Engineer: How does a nanobody grip a helical surface where hydrophobic patches lie among acidic and basic side chains? The target is small ribosomal subunit protein uS15.

Target: MSLDTTEKQQLINANQTHGTDTGSVEVQVAMLSERITKLSSHLQENKHDFSSRQGLLKMIGRRKRLLSYVRGKSEQRYNGLITKLGIRG

Starting nanobody: QVQLQESGGGLVQAGGSLRLSCAASRSISSMYGMNWYRQPPGMQRELVATIKVLGIIKYADSVKGRFTISRDRARNTVYLQMNSLKPEDTGVYYCNAINLSLEGPGRIHYWGQGTQVTVSS

Analyst: It has to cover the patches without stranding charges or polar groups. All structures and outcomes here are computed, with nothing measured. Numbering runs sequentially along each chain, without an antibody scheme.

Engineer: The first step puts aspartate in place of Asn99, in the binder's CDR3.

Analyst: It is predicted to bind worse. Asn99 hydrogen-bonds to the target's Gly86 backbone and rests against Arg88. Aspartate cannot donate a hydrogen bond, which may matter, but the variant has no reliable pose to inspect.

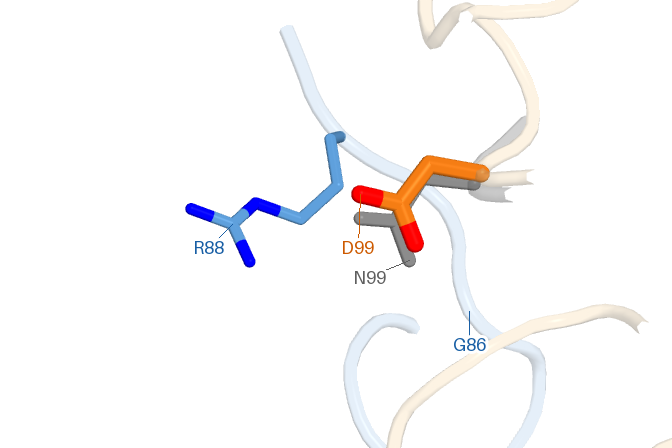
Aspartate in place of Asn99 near target Gly86 and Arg88, with the old side chain gray, the new orange and target residues blue. Throughout, dashed lines are the polar contacts of just the one model drawn; the text counts only contacts that most of the models share.

Engineer: What about tyrosine in place of Leu102, in the same loop?

Analyst: Predicted binding is about the same, so the start remains the running best. The ring keeps leucine's contacts and adds target Lys64 and Leu67, while binder Tyr32 and Asn99 stop packing against target Gly86.

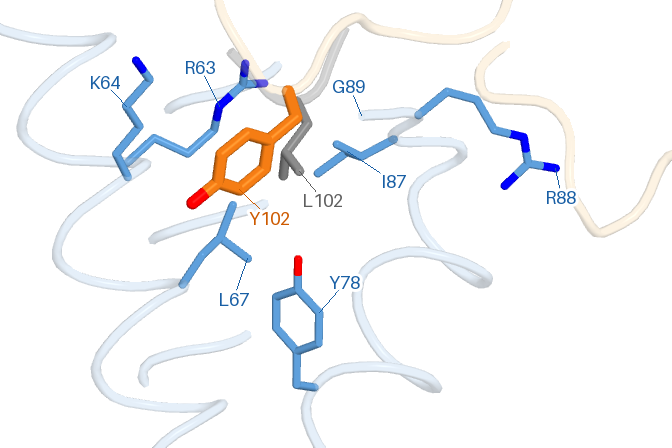
Tyrosine in place of Leu102, with target Lys64, Leu67 and Ile87.

Engineer: And glutamate in place of Asn99, with aspartate in place of Glu103?

Analyst: The pair is expected to reduce affinity. It disturbs both Asn99's hydrogen bond and the site of a salt bridge to target Lys64. The pose is uncertain, and neither substitution can be blamed alone.

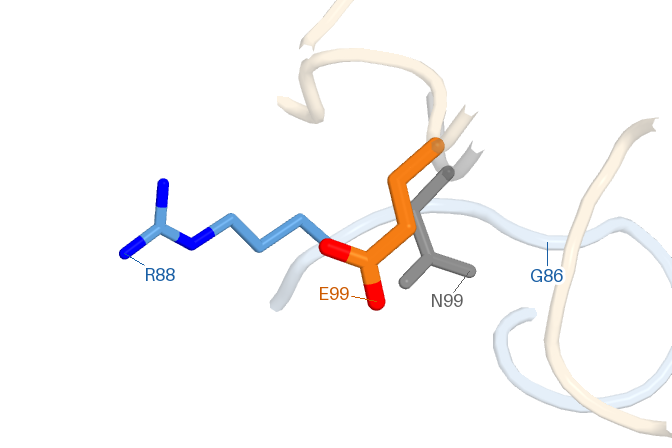
Glutamate in place of Asn99, with target Gly86 and Arg88.

Engineer: In CDR2, alanine in place of Val53?

Analyst: That is predicted to bind better and becomes the running best. Valine lies against target Leu85, whereas alanine only grazes Lys84. The contacts don't explain the gain.

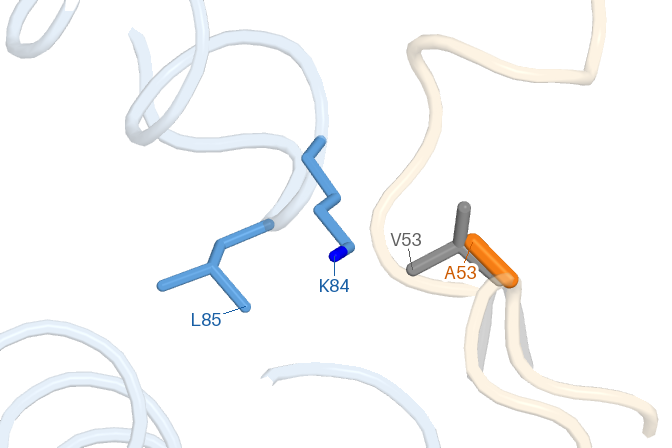
Alanine in place of Val53, with target Lys84 and Leu85.

Engineer: Next door, tyrosine in place of Leu54?

Analyst: By the model, it is less likely to bind. Leucine touches target Leu11, Ala14, Lys84 and Leu85. Tyrosine trades Ala14 and Lys84 for Ala30, and binder Tyr32 loses target Gly86. The ring may fit this largely hydrophobic patch less well.

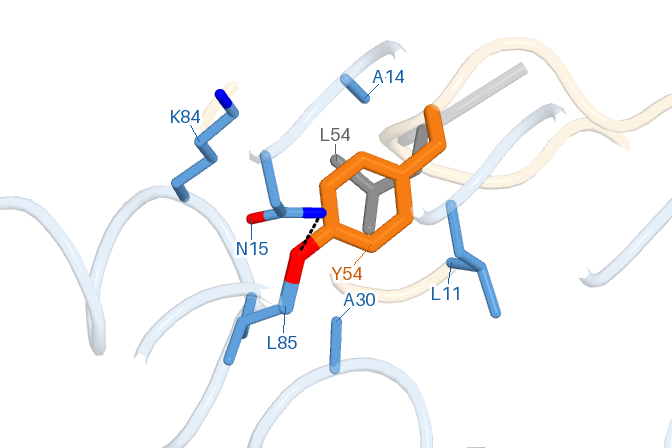
Tyrosine in place of Leu54, with target Leu11, Ala14, Ala30 and Leu85.

Engineer: Suppose we combine tyrosine in place of Leu102 with valine in place of Arg107, both in CDR3.

Analyst: Together they are expected to enhance affinity, and both carry forward. Tyr102 gives up target Ile87 but reaches Lys64 and Leu67. Arginine's contact with target Thr37 and hydrogen bond to Ser41 give way to valine packing against Ile36 and Ser40. Elsewhere, binder Tyr32 gains a hydrogen bond to the target's Glu34 backbone and framework Arg45 pairs with target Glu45, though binder Leu54 loses some packing. Tyrosine alone makes little difference earlier, which hints at valine or the combination as the cause.

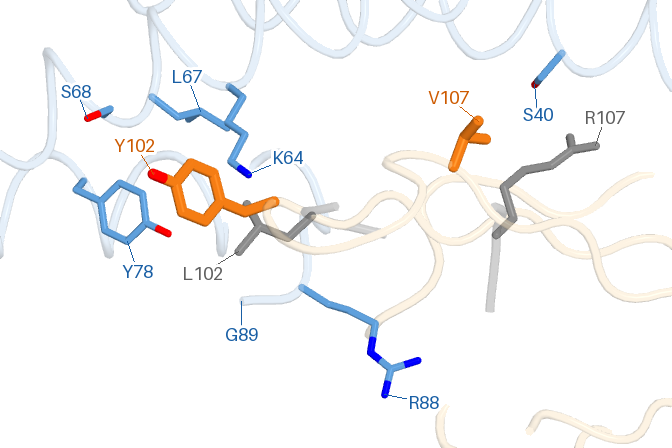
Tyrosine in place of Leu102 and valine in place of Arg107, with target Ser40, Lys64 and Leu67.

Engineer: In CDR1, what does phenylalanine in place of Tyr32 do?

Analyst: It is predicted to bind worse. The ring still lies against target Ser33 and Thr37, but the hydrogen bonds to Glu34's side chain and backbone disappear. That suggests the hydroxyl is a useful anchor.

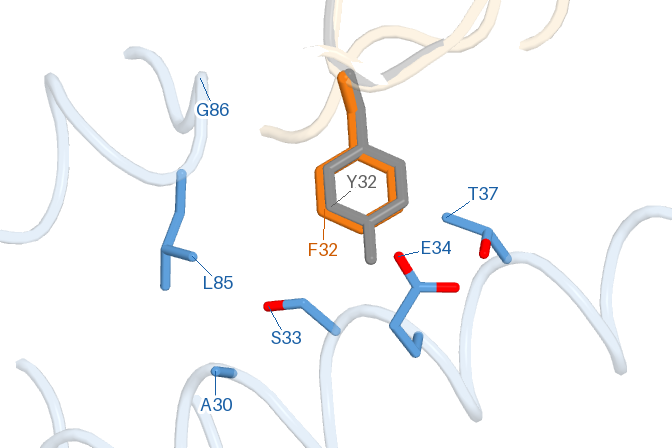
Phenylalanine in place of Tyr32, with target Ser33, Glu34 and Thr37.

Engineer: Lysine in place of Tyr102?

Analyst: The model makes that far less likely to bind. Lysine hydrogen-bonds to target Tyr78, but abandons Lys64 and Leu67 and brings its positive charge near Arg71. Binder His109 and Trp111 also lose contacts. Repulsion and lost packing plausibly outweigh the new bond.

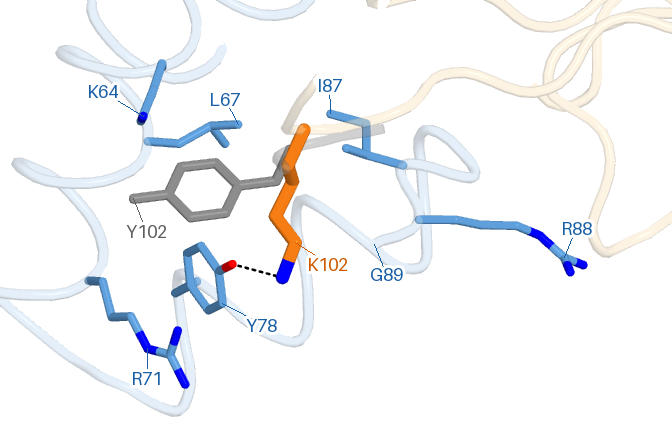
Lysine in place of Tyr102, with target Leu67, Arg71 and Tyr78.

Engineer: How about glycine in place of Val107?

Analyst: A large drop in affinity is expected, and the model cannot place the binder with confidence. Glycine has no side chain to cover target Ile36 and Ser40, and following binder Gly106 it may leave the loop too flexible.

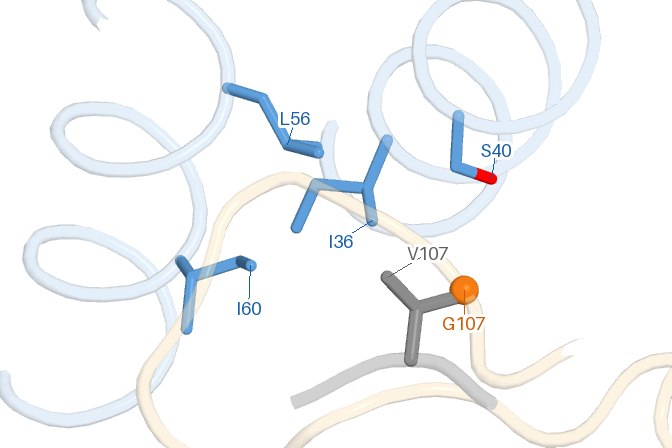
Glycine in place of Val107, laid onto the earlier design's pose, with target Ile36 and Ser40.

Engineer: Take leucine in place of Gly106 together with leucine in place of Val107.

Analyst: That design is predicted to bind worse. Gly106's backbone hydrogen-bonds to target Arg63, while Leu106 finds no lasting partner. Leu107 meets target Thr37 instead of Ile36 and Ser40. CDR2 gains some packing, but the salt bridge to target Glu45 and a hydrogen bond to Ser40 go. Either substitution could be responsible.

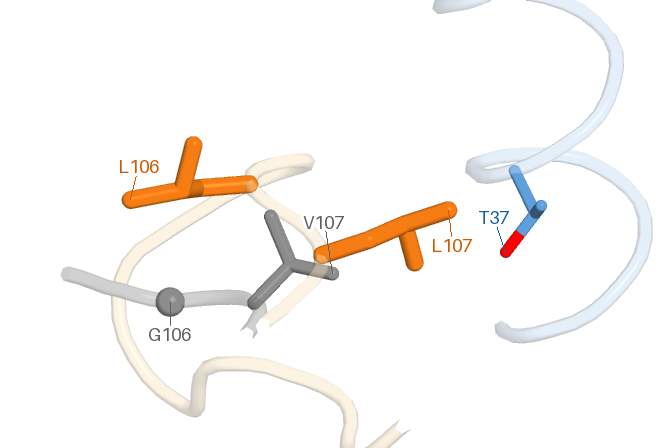
Leucine in place of both Gly106 and Val107, with target Thr37 and the old binder laid onto the new pose.

Engineer: And alanine in place of Val107?

Analyst: This is expected to reduce affinity. Alanine only brushes target Ile36, Thr37 and Ser40, so a single methyl group seems too short to replace valine's packing.

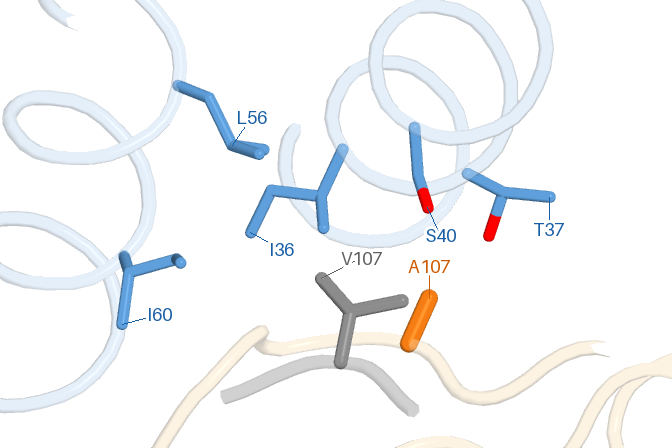
Alanine in place of Val107, with target Ile36, Thr37 and Ser40.

Engineer: What happens with leucine in place of Tyr32 and phenylalanine in place of Leu100?

Analyst: Predicted binding is far worse, with no dependable pose. The first removes the hydroxyl that engages target Glu34. The second enlarges a CDR3 residue seated among target Ser33, Arg63 and Ile87. Lost bonds and crowding are both possible, and this step cannot separate them.

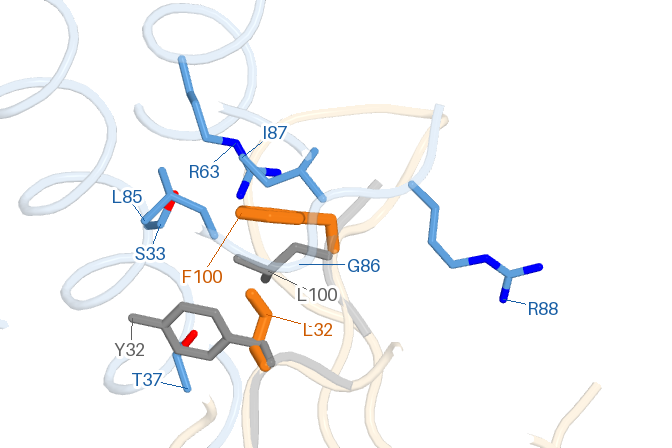
Leucine in place of Tyr32 and phenylalanine in place of Leu100, laid onto the earlier design's pose, with target Ser33, Arg63 and Ile87.

Engineer: Tryptophan in place of Val107?

Analyst: It is far less likely to bind, by the model. No trustworthy pose emerges, but the bulky indole probably cannot fit where valine meets target Ile36 and Ser40.

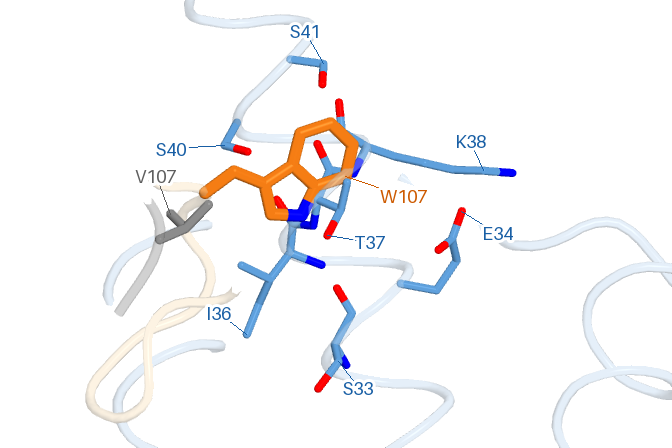
Tryptophan in place of Val107, laid onto the earlier design's pose, with target Ile36, Thr37 and Ser40.

Engineer: Back in CDR2, arginine in place of Lys58?

Analyst: Expected affinity is essentially unchanged, and lysine stays. Both form salt bridges with target Asp4 and Glu7, so either positive side chain appears to serve. Arginine adds packing against Glu7, while binder Asn99 loses touch with target Arg88.

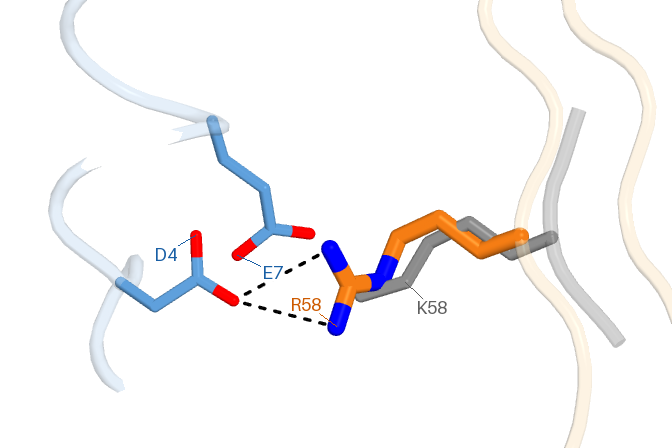
Arginine in place of Lys58, with target Asp4 and Glu7.

Engineer: What about tyrosine in place of Val107?

Analyst: The variant is predicted to bind worse. Tyrosine rests on target Thr37, leaving Ile36 and Ser40. Binder Asn99 regains target Gly86, but binder Tyr32 loses target Ser33 and the Glu34 backbone. The larger ring may shift how the loops sit.

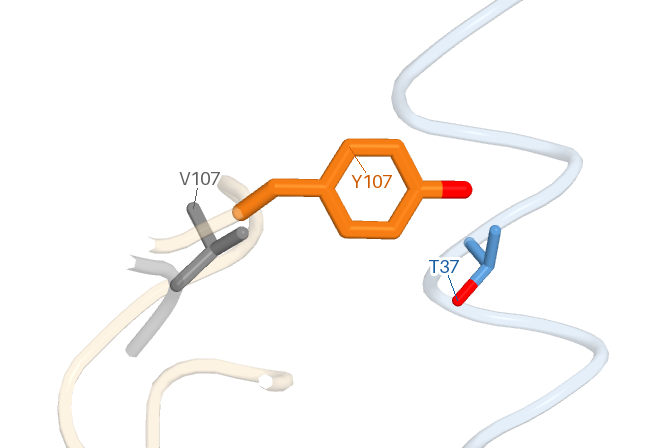
Tyrosine in place of Val107, with target Thr37 and the old binder laid onto the new pose.

Engineer: And tryptophan in place of Tyr32?

Analyst: Affinity is expected to fall. Tryptophan reaches further, to target Leu11 and Leu85, and hydrogen-bonds to Glu34 and Thr37. Like phenylalanine, however, it lacks the bond to the Glu34 backbone, which may matter more than extra contact.

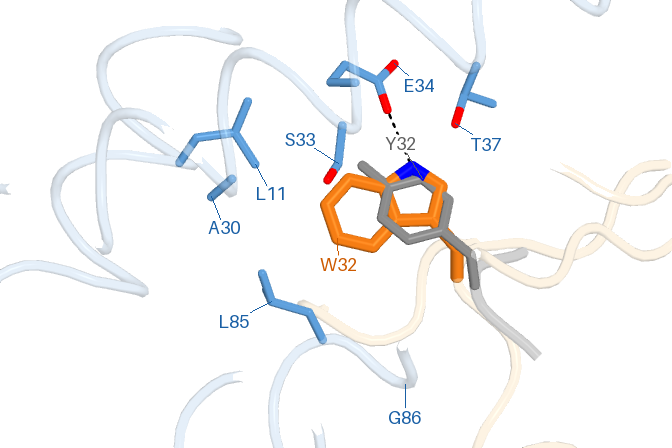
Tryptophan in place of Tyr32, with target Leu11, Glu34, Thr37 and Leu85.

Engineer: Tryptophan in place of Tyr102?

Analyst: That is predicted to bind far worse. It keeps target Leu67, Gly89 and the backbone bond to Arg88, but no longer packs against Lys64, which also loses its salt bridge to binder Glu103. The larger ring may disrupt that neighbouring pair.

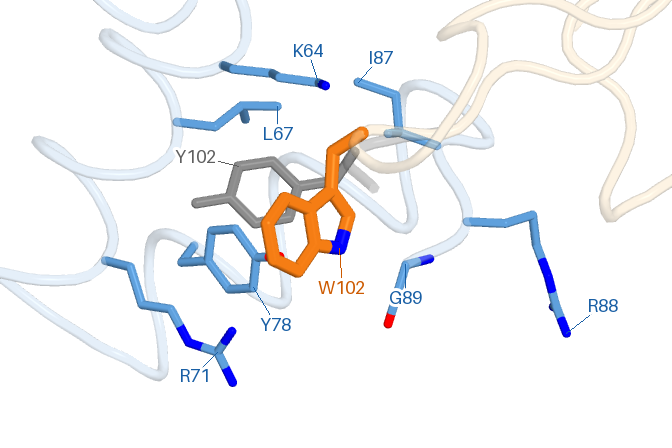
Tryptophan in place of Tyr102, with target Lys64, Leu67 and Gly89.

Engineer: How does histidine in place of Leu100 fare?

Analyst: It is more likely to bind, by the model, and becomes the running best. Histidine keeps leucine's packing against target Ser33, Arg63 and Ile87 and its backbone bond to Arg88. It adds contact with Ile36 and hydrogen bonds to Thr37 and Arg63, although binder Ile98 and Ser101, respectively, lose those last two partners. A compact polar ring seems to suit this partly polar pocket.

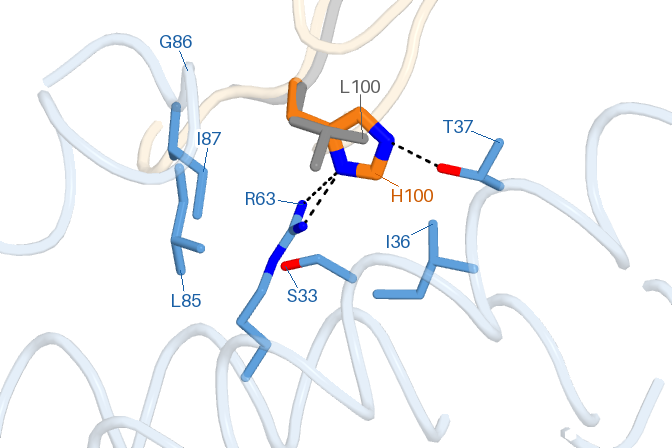
Histidine in place of Leu100, with target Ser33, Ile36, Thr37 and Arg63.

Engineer: On this background, aspartate in place of Asn99?

Analyst: Now it is expected to enhance affinity, and it is kept. Asparagine here only leans on target Arg88, and aspartate adds a salt bridge to it. Binder Tyr32 gains a backbone hydrogen bond with target Gly86, while binder Ser101 and Tyr102 pick up target Arg88 and Tyr78, respectively. The same substitution is unfavourable in the first step, where asparagine has a hydrogen bond to Gly86 to lose. With that bond already gone, the charge may come at little cost.

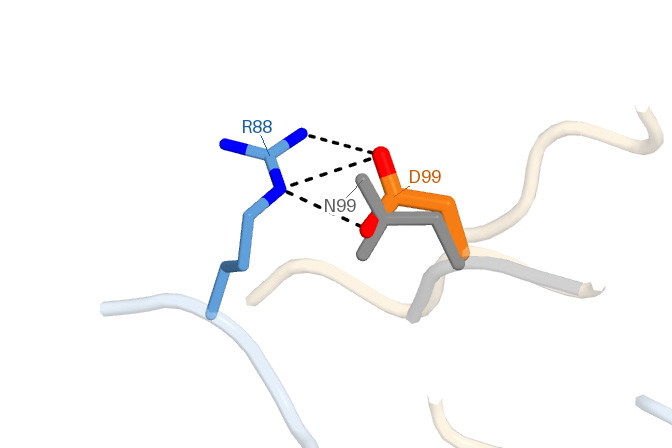
Aspartate in place of Asn99, with target Arg88.

Engineer: Which design is best overall?

Analyst: This last one, carrying Ala53, Asp99, His100, Tyr102 and Val107. It is predicted to bind far better than the start, with a confidently modelled interface.

Final nanobody: QVQLQESGGGLVQAGGSLRLSCAASRSISSMYGMNWYRQPPGMQRELVATIKALGIIKYADSVKGRFTISRDRARNTVYLQMNSLKPEDTGVYYCNAIDHSYEGPGVIHYWGQGTQVTVSS

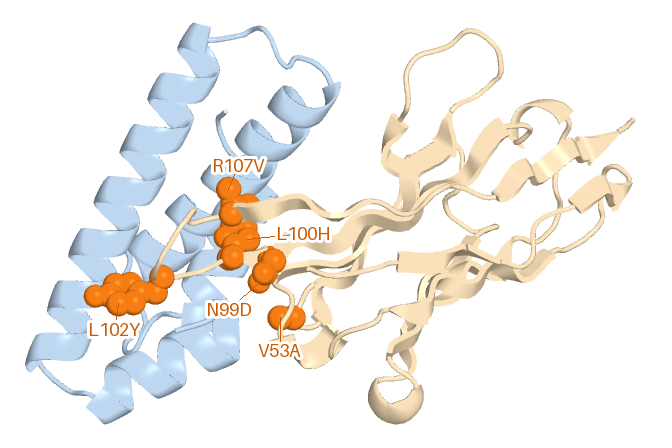
The final complex, with the target pale blue, the binder pale orange and side chains that differ from the start as orange spheres.

Engineer: So what does this target want from a binder?

Analyst: The predictions favor a CDR3 whose backbone, at positions 100 and 102, pairs with target Arg88. Around that, they favor histidine at 100 for packing and hydrogen bonds, tyrosine at 102 against target Lys64 and Leu67, and a small branched valine at 107 against target Ile36 and Ser40. Acidic residues at 99 and 103 meet target Arg88 and Lys64, though aspartate at 99 helps only in the later setting.

Outside CDR3, they favor tyrosine at 32 bonded to target Glu34, alanine at 53, leucine at 54, and positive charges at 52 and 58 facing target Glu34 and Glu7. They disfavor lysine or tryptophan at 102, smaller or aromatic replacements at 107, tyrosine at 54, and other rings at 32, even one that touches more of the target.